# Substitutions in a minibinder against a bacterial SRPBCC family protein

Target, a bacterial SRPBCC family protein: MASIQKELIIEVDAGRVWSVLRDVAHVDRLFAGVLTGARLDGDVRTVTFANGLVVRERIIGIDDARQRVVYSVLDQPFQHHSASMHVLPEEGERCRFIWISDFLPNSLVEMVSPLVEDGARVMKQNLESGRTPPP

Starting binder: DEDDDDEEDEEVLKALLRILIRFLRNFAAARASAGNGGGDGEYARRFDIRFVARLLKILLRYLRRRFERRRQ

This is the structural model for those sequences.
């Protein structure tokens, strides 16, 4: 099983980042520049990437106490996929963002890793620039 | 067993092919528009050559595995 862990510091308070992150139906606002659309129907979110990729994700859980969201990509070629985004407070109006993705087959790491890297970079830029809408 | 591995690889291969074909069709459509309308560069901004290259690399891995199994 492939496992990717991306960790970065965001120069925004953890509570503020979580208020945006927990709004799962509007994940395209958080990842503006990489995602061009999102819609939520029940517990399944469909996201559209700028490159035209369309992905369905089940929202497994939103944990406000831990400030952690878990989701799973439903579409092939994944045989298994689970991912989490977790926000931890840091000193000085900052937070630590931890994004873990676990999936099969292992061969998909070449496709997934750059998407995570680009997503993390763009998300950080959006949050720090104030481009994400307030809750 | 061997049949289960072939079925799993085939499903992954088909899914990768579907994604790749979608991207190639989008490129061809954008190229046809550019040829008719003259050079706004829209197809270049939409076509993600790096993503396609990554898909192709994975796809070729699966095709090589399929070829090796047929030789056995």
């Amino acid at each position: 099983m492939a496992s990717i862990q991306k960790e970065l510091i965001i120069e925004v308070d953890a509570g503020r980042v979580w208020s945006v992150l927990r709004d799962v139906a509007h994940v395209d606002r958080l990842f503006a520049g990489v995602l061009t659309g999102a819609r939520l129907d029940g517990d399944v979110r469909t996201v559209t990437f700028a490159n035209g990729l369309v992905v369905r994700e089940r929202i497994i859980g939103i944990d406000d106490a831990r400030q952690r969201v878990v989701y799973s990509v439903l579409d092939q070629p994944f045989q298994h996929h689970s991912a989490s985004m977790h926000v931890l407070p840091e000193e000085g109006e900052r937070c630590r963002f931890i994004w873990i993705s676990d999936f099969l087959p292992n061969s998909l790491v070449e496709m997934v890793s750059p998407l995570v890297e680009d997503g993390a970079r763009v998300m950080k830029q959006n949050l720090e620039s104030g481009r994400t809408p307030p809750p | 067993d061997e049949d289960d591995d072939d079925e799993e690889d085939e499903e992954v291969l088909k899914a990768l092919l579907r994604i790749l074909i979608r991207f190639l069709r989008n490129f061809a459509a954008a190229r046809a528009s550019a040829g008719n309308g003259g050079g706004d560069g829209e197809y270049a901004r939409r076509f993600d050559i790096r993503f396609v290259a990554r898909l192709l690399k994975i796809l070729l891995r699966y095709l090589r595995r399929r070829f090796e199994r047929r030789r056995q």

All structures and binding effects described here were computed rather than measured.

## Around target Leu53 and Pro77

The first mutant was Ile19Met+Arg22Ile+Ala44Thr. In the binder's first helix, Ile19 rested on target Pro77 and Arg22 grazed target Gly52 and Val54; Ala44, in the second helix, had no steady contact. These substitutions sharply lowered predicted affinity, so the starting binder remained the parent sequence. No reliable complex emerged, and the old contacts did not explain why.

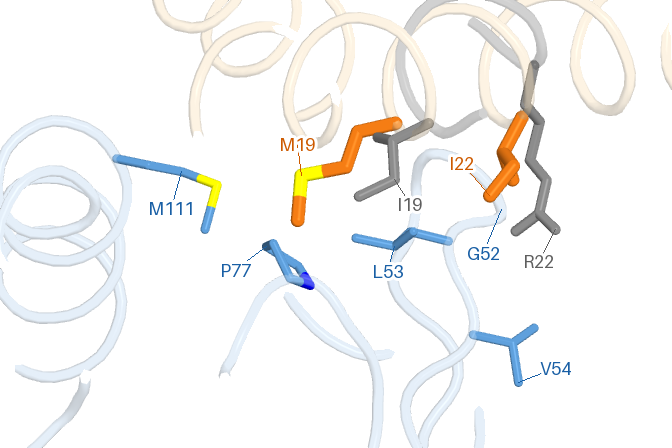
Ile19Met and Arg22Ile near target Gly52, Leu53 and Pro77, with old side chains gray, new ones orange and target residues blue. Each close-up shows one of several predicted models, with close polar atoms joined by dashes; the discussion ignores those that don't recur across predictions.

Ala15Phe+Leu16Val+Lys57His changed Ala15, against target Gln76 and Pro77, Leu16, also on Pro77, and Lys57, salt-bridged to target Glu110. The predicted effect on affinity was strongly detrimental. The binder had no dependable placement, perhaps because phenylalanine crowded a space suited to alanine.

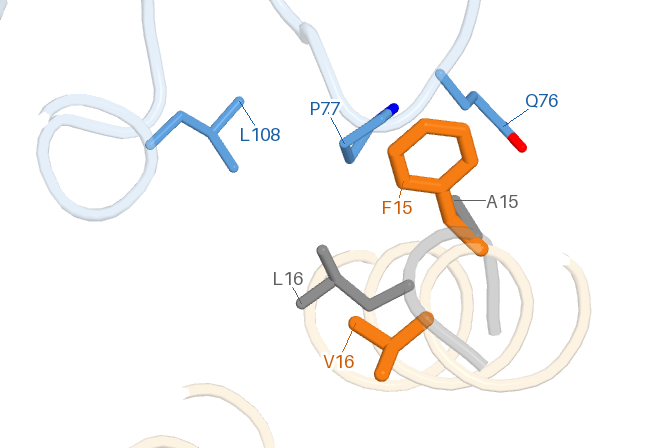
Ala15Phe and Leu16Val, laid onto the earlier pose, near target Gln76, Pro77 and Leu108.

Arg22Ile+Phe23Val+Arg71Ala replaced the loosely engaged Arg22, Phe23 on target Asn51, and Arg71, which lacked steady contact. Predicted association was favored, and this became the parent sequence. Ile22 lay against target Gly52 and Leu53, and Val23 and Ile19 also reached Leu53, while binder Asp48 lost its hydrogen bond to Asn51. Compact aliphatic side chains probably suited the nonpolar Leu53.

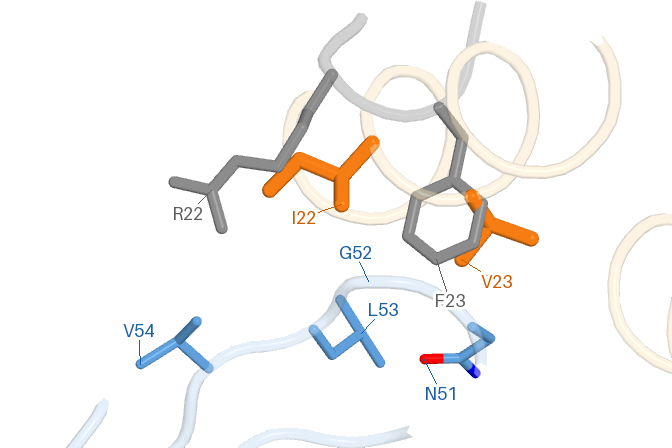
Arg22Ile and Phe23Val beside target Asn51, Gly52 and Leu53.

## The target helix and neighboring loops

In Val12Met+Phe47Ile, Val12 had touched target Pro105, and Phe47 had covered target Pro114, Leu115 and Asp118. The pair lowered predicted affinity and was dropped. Met12 added target Pro77 and Leu108, but Ile47 made no steady contact and binder Tyr43 lost its hydrogen bond to Asp118. Those losses may have gone uncompensated in this combination.

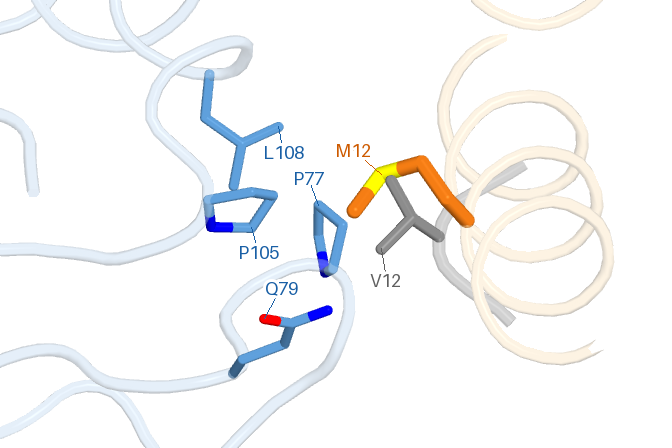
Val12Met among target Pro77, Pro105 and Leu108.

Glu8Gln+Arg54Lys+Leu55Gln altered Glu8, which brushed target Gln79, Arg54, which lay on target Pro114 and paired with Glu110, and Leu55, on target Met111. The expected effect on affinity was severely detrimental. No credible pose resulted; putting a polar amide against methionine seemed the likeliest cause.

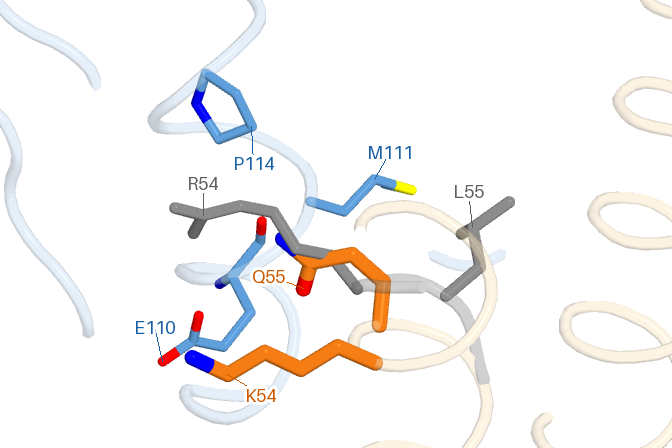
Leu55Gln and Arg54Lys, laid onto the earlier pose, near target Glu110, Met111 and Pro114.

Next came Asn26Phe+Phe51Tyr. Asn26 hydrogen-bonded to the target backbone at Ala50 and Asn51, and Phe51 sat on target Met111 and Leu115. Predicted association was heavily disfavored relative to the parent sequence. The complex could not be modelled reliably. Phenylalanine cannot make asparagine's side-chain hydrogen bonds, and tyrosine brings a hydroxyl to a nonpolar patch, so either could have been responsible.

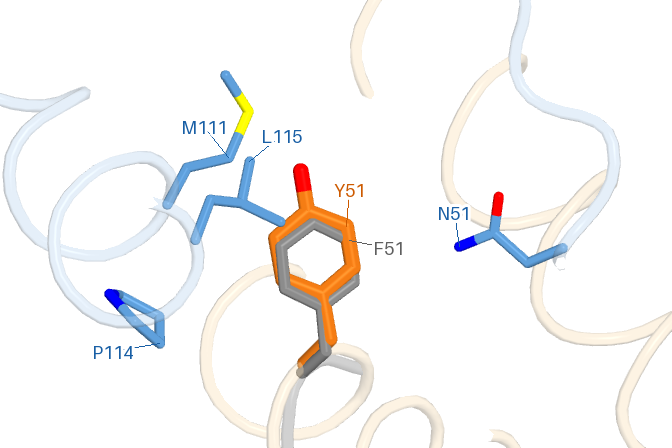
Phe51Tyr near target Asn51, Met111 and Leu115.

Tyr43Lys+Arg54Lys+Arg61Glu changed Tyr43, hydrogen-bonded to target Asp118 and Arg121, Arg54, on target Glu110 and Pro114, and Arg61, which skimmed target Ser107. Predicted affinity was essentially unchanged, and the parent sequence stayed. Lys54 preserved the Glu110 salt bridge, while Lys43 and Glu61 made no steady contact, suggesting that the tyrosine's bonds were dispensable.

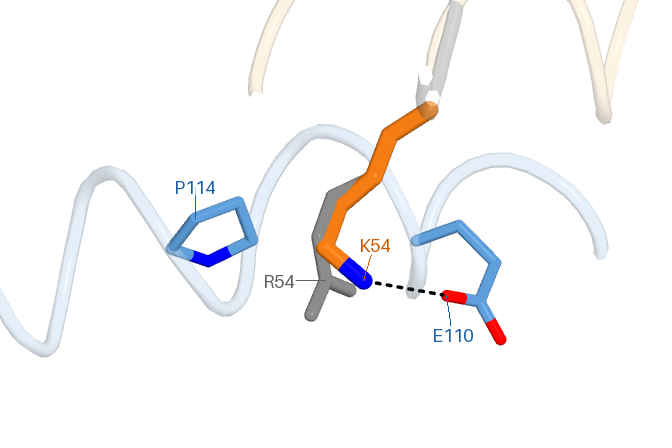
Arg54Lys beside target Glu110 and Pro114.

Leu16Ala+Ile22Thr involved Leu16, on target Pro77, and Ile22, on target Gly52 and Leu53. The computed effect on affinity was strongly detrimental. No trustworthy pose remained, plausibly because both substitutions removed hydrophobic surface from the first helix.

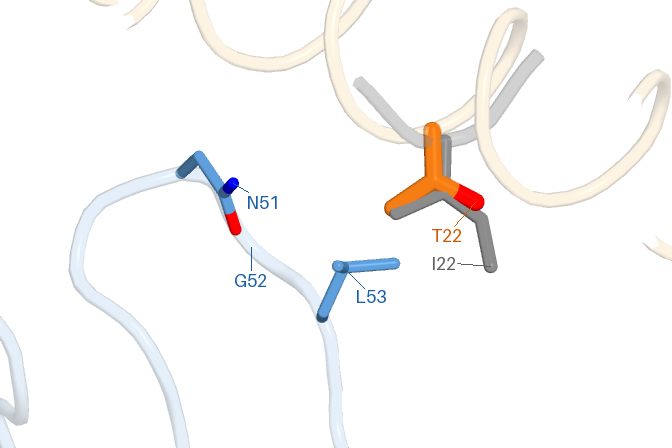
Ile22Thr near target Asn51, Gly52 and Leu53.

In Ala30Arg+Phe47Ile+Asp48Thr+Leu59Ile, Phe47 had covered target Pro114, Leu115 and Asp118, and Asp48 had grazed target Asn51; Ala30 and Leu59 had no steady partners. Predicted association was favored, making this the parent sequence. Arg30 hydrogen-bonded to the backbone of target Ala50, and binder Phe51 regained an earlier contact with target Leu53. Ile47 only brushed Asp118, Thr48 stayed marginal and Ile59 remained unengaged. Arginine's reach may have helped offset the missing ring, though no mutant isolated it.

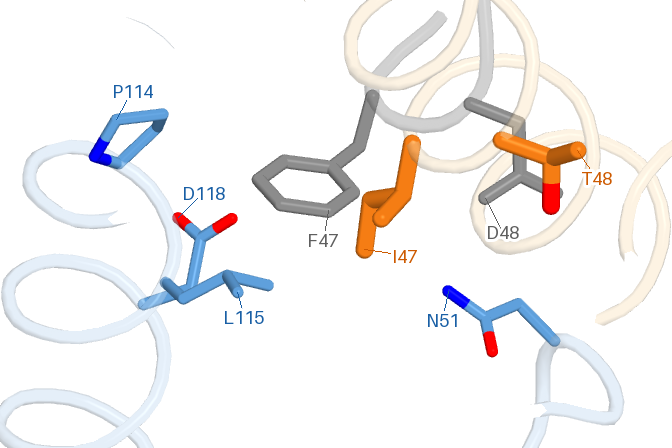
Phe47Ile and Asp48Thr near target Asn51, Pro114, Leu115 and Asp118.

## Around target Met111

Ile19Leu+Ile58Met changed Ile19, on target Leu53 and Pro77, and Ile58, on target Glu110 and Met111. The pair left predicted affinity about level and was not kept. Leu19 held the same partners and Met58 added target Leu108, so both sites seemed to tolerate different hydrophobic shapes.

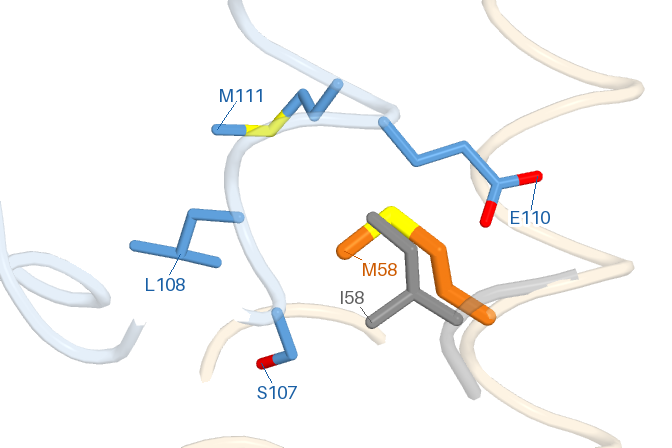
Ile58Met against target Leu108, Glu110 and Met111.

Ile19Met+Tyr43Gln revisited Ile19, on target Leu53 and Pro77, along with Tyr43, by then only glancing off target Arg121. The predicted effect on affinity was beneficial, and the pair was carried forward. Met19 kept both partners and extended to target Met111, while Gln43 hydrogen-bonded to Arg121. The longer, flexible methionine plausibly linked the target's nonpolar patches, but either substitution could have contributed.

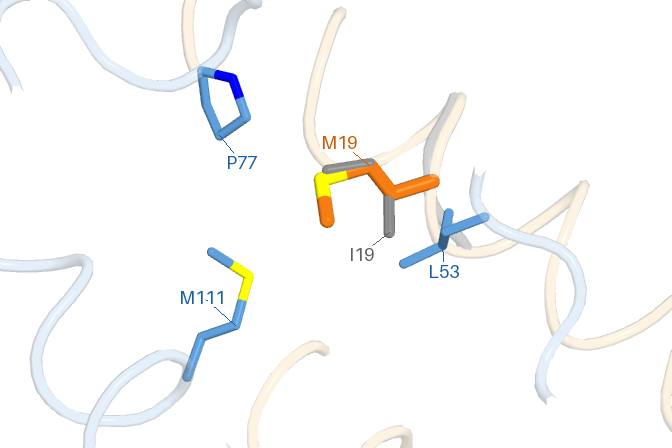
Ile19Met among target Leu53, Pro77 and Met111.

In Glu11Arg+Arg54Gly+Ile58Val, Glu11 had brushed target Gln76, Arg54 had lain on target Pro114 and paired with Glu110, and Ile58 had contacted target Ser107, Glu110 and Met111. Predicted association was favored, giving a new parent sequence. Arg11 settled against Gln76, Val58 added target Leu108, and binder Leu55 met Met111 again. Gly54 made only faint contact, and neither it nor binder Lys57 formed a salt bridge with Glu110. Smaller side chains may have let the helices fit more closely.

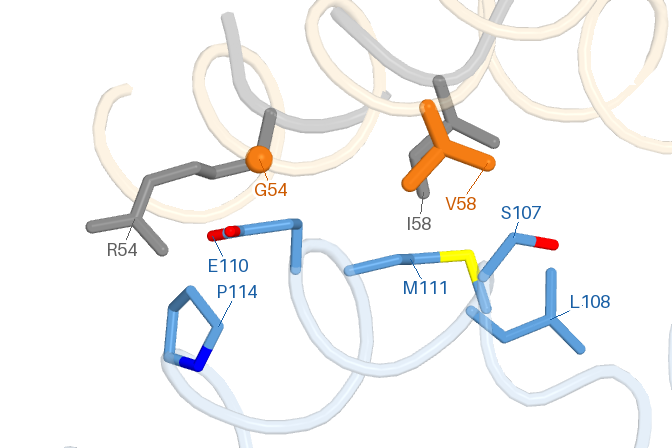
Ile58Val and Arg54Gly along target Ser107, Leu108, Glu110, Met111 and Pro114.

## The rim and center of the second helix's face

Ala34Gly+Asp40Ala+Ala53Arg+Arg61Glu replaced residues with no steady contact, apart from Arg61, which skimmed target Ser107 and Glu110. Predicted affinity hardly moved, and the parent sequence stood. None of the new residues engaged the target, which probably explained the indifference.

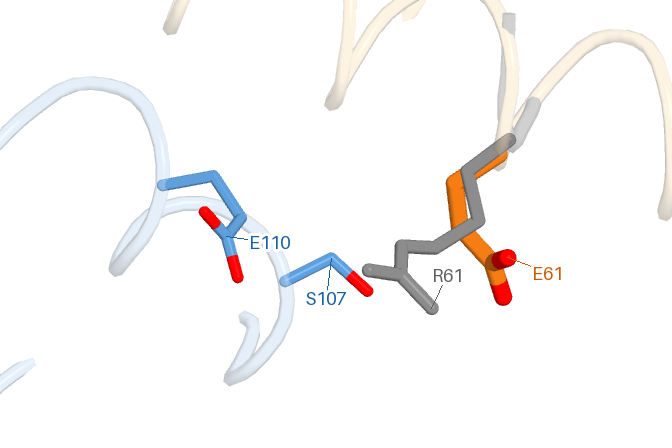
Arg61Glu near target Ser107 and Glu110.

Val12Arg+Ile47His+Leu55Ser changed Val12, loosely against target Pro77, Pro105 and Leu108, Ile47, on target Asp118, and Leu55, on target Met111. The predicted effect on affinity was strongly detrimental. Arg12 hydrogen-bonded to the Pro77 backbone and His47 to Asp118, but Ser55 scarcely reached Met111, and binder Val58 lost Glu110 and Met111. As with Leu55Gln, a polar residue here probably undermined the hydrophobic center.

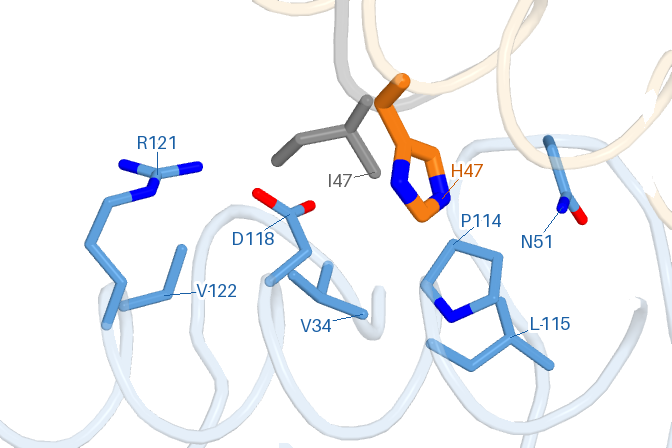
Ile47His near target Leu115, Asp118 and Arg121.

In Leu60Ala+Arg61Glu+Arg66Leu, only Arg61 had touched the target, lightly, at Ser107 and Glu110. Predicted association was on par with the parent sequence, which was retained. Glu61 still grazed Ser107, whose hydrogen bond passed from binder Tyr62 to Arg65, perhaps an even trade. Ala60 and Leu66 made no steady contact.

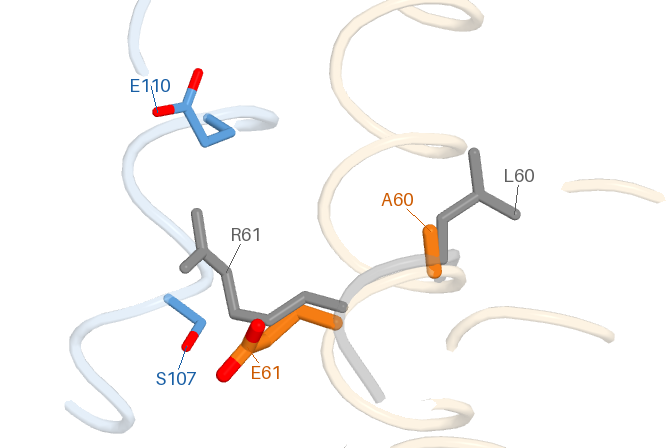
Arg61Glu and Leu60Ala, with target Ser107 and Glu110.

Ala44Thr+Lys57Arg changed the unengaged Ala44 and Lys57, which lay on target Glu110. The pair left predicted affinity about the same and was not adopted. Arg57 kept that contact, and Thr44 hydrogen-bonded to the backbone of target Gly33, apparently to little advantage. Every substitution in the first mutant had now been tolerated elsewhere, suggesting that their combination or background had been the problem.

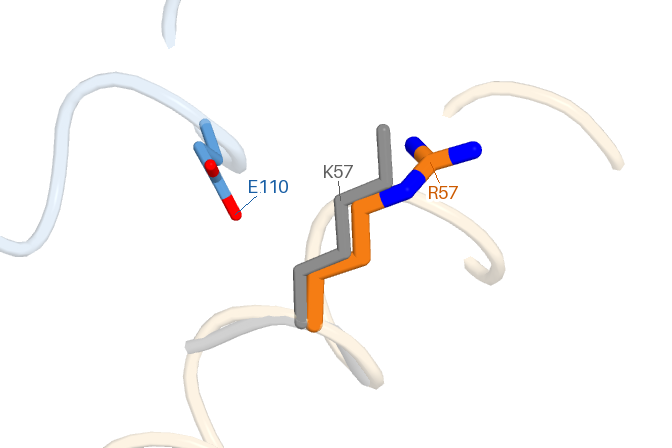
Lys57Arg beside target Glu110.

Met19Gln+Phe51Lys+Arg61Lys replaced Met19, on target Leu53, Pro77 and Met111, Phe51, on target Leu53, Met111 and Leu115, and the peripheral Arg61, near target Ser107 and Glu110. The expected effect on affinity was severely detrimental. No convincing complex formed, probably because an amide and a charge are costly to bury against nonpolar side chains.

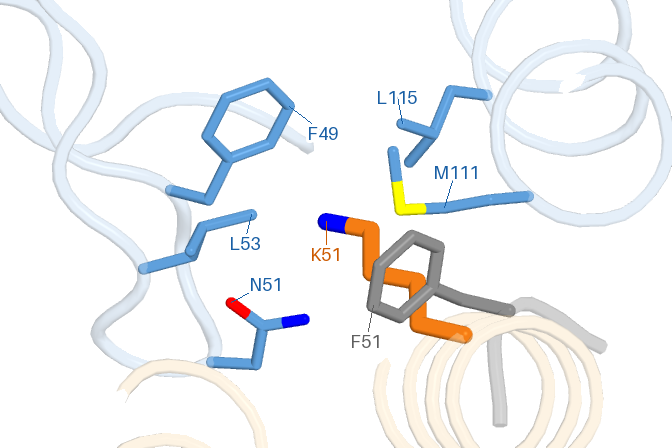
Phe51Lys near target Leu53, Met111 and Leu115.

## What the target favors

The best design was the parent sequence established by Glu11Arg+Arg54Gly+Ile58Val, which also carried Arg22Ile+Phe23Val+Arg71Ala, Ala30Arg+Phe47Ile+Asp48Thr+Leu59Ile and Ile19Met+Tyr43Gln. Its interface was modelled with confidence, and its predicted binding was far better than the starting binder's.

Its sequence: DEDDDDEEDERVLKALLRMLIIVLRNFAARRASAGNGGGDGEQARRITIRFVAGLLKVILRYLRRRFERRAQ

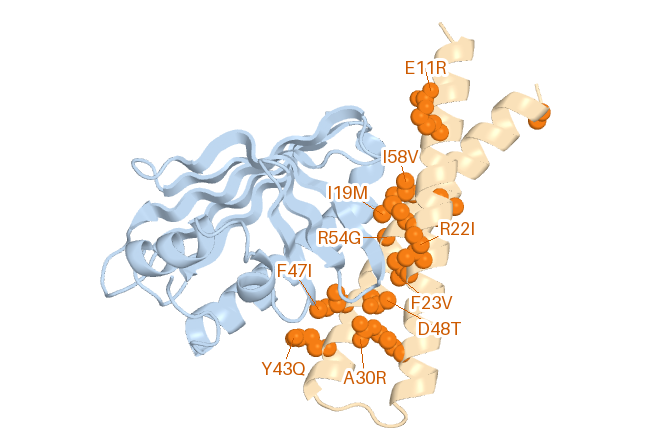
The final complex, with the target pale blue, the binder pale orange and side chains that differ from the start as orange spheres.

The predictions favored a hydrophobic face covering target Leu53, Pro77, Leu108, Met111 and Leu115. The binder's first helix supplied a small Ala15, then Leu16, a flexible Met19 and compact Ile22 and Val23; its second supplied the aromatic Phe51 and aliphatic Leu55 and Val58.

Around that face, the models favored polar partners: binder Asn26 and Arg30 for the target backbone near Ala50, Gln43 for target Arg121, Arg50 for target Asp118, and Tyr62 for target Ser107. Salt bridges to target Glu110 appeared optional, as did a ring at binder position 47, and binder position 61 tolerated charge reversal.

Since substitutions always came in groups, the cautions remained inferences. The predictions argued against polar or charged residues at binder positions 19, 51 and 55, shrinking Leu16, putting threonine at 22, and placing bulky rings at 15 or 26. Added hydrogen bonds at the rim did not appear to compensate for a weakened hydrophobic center.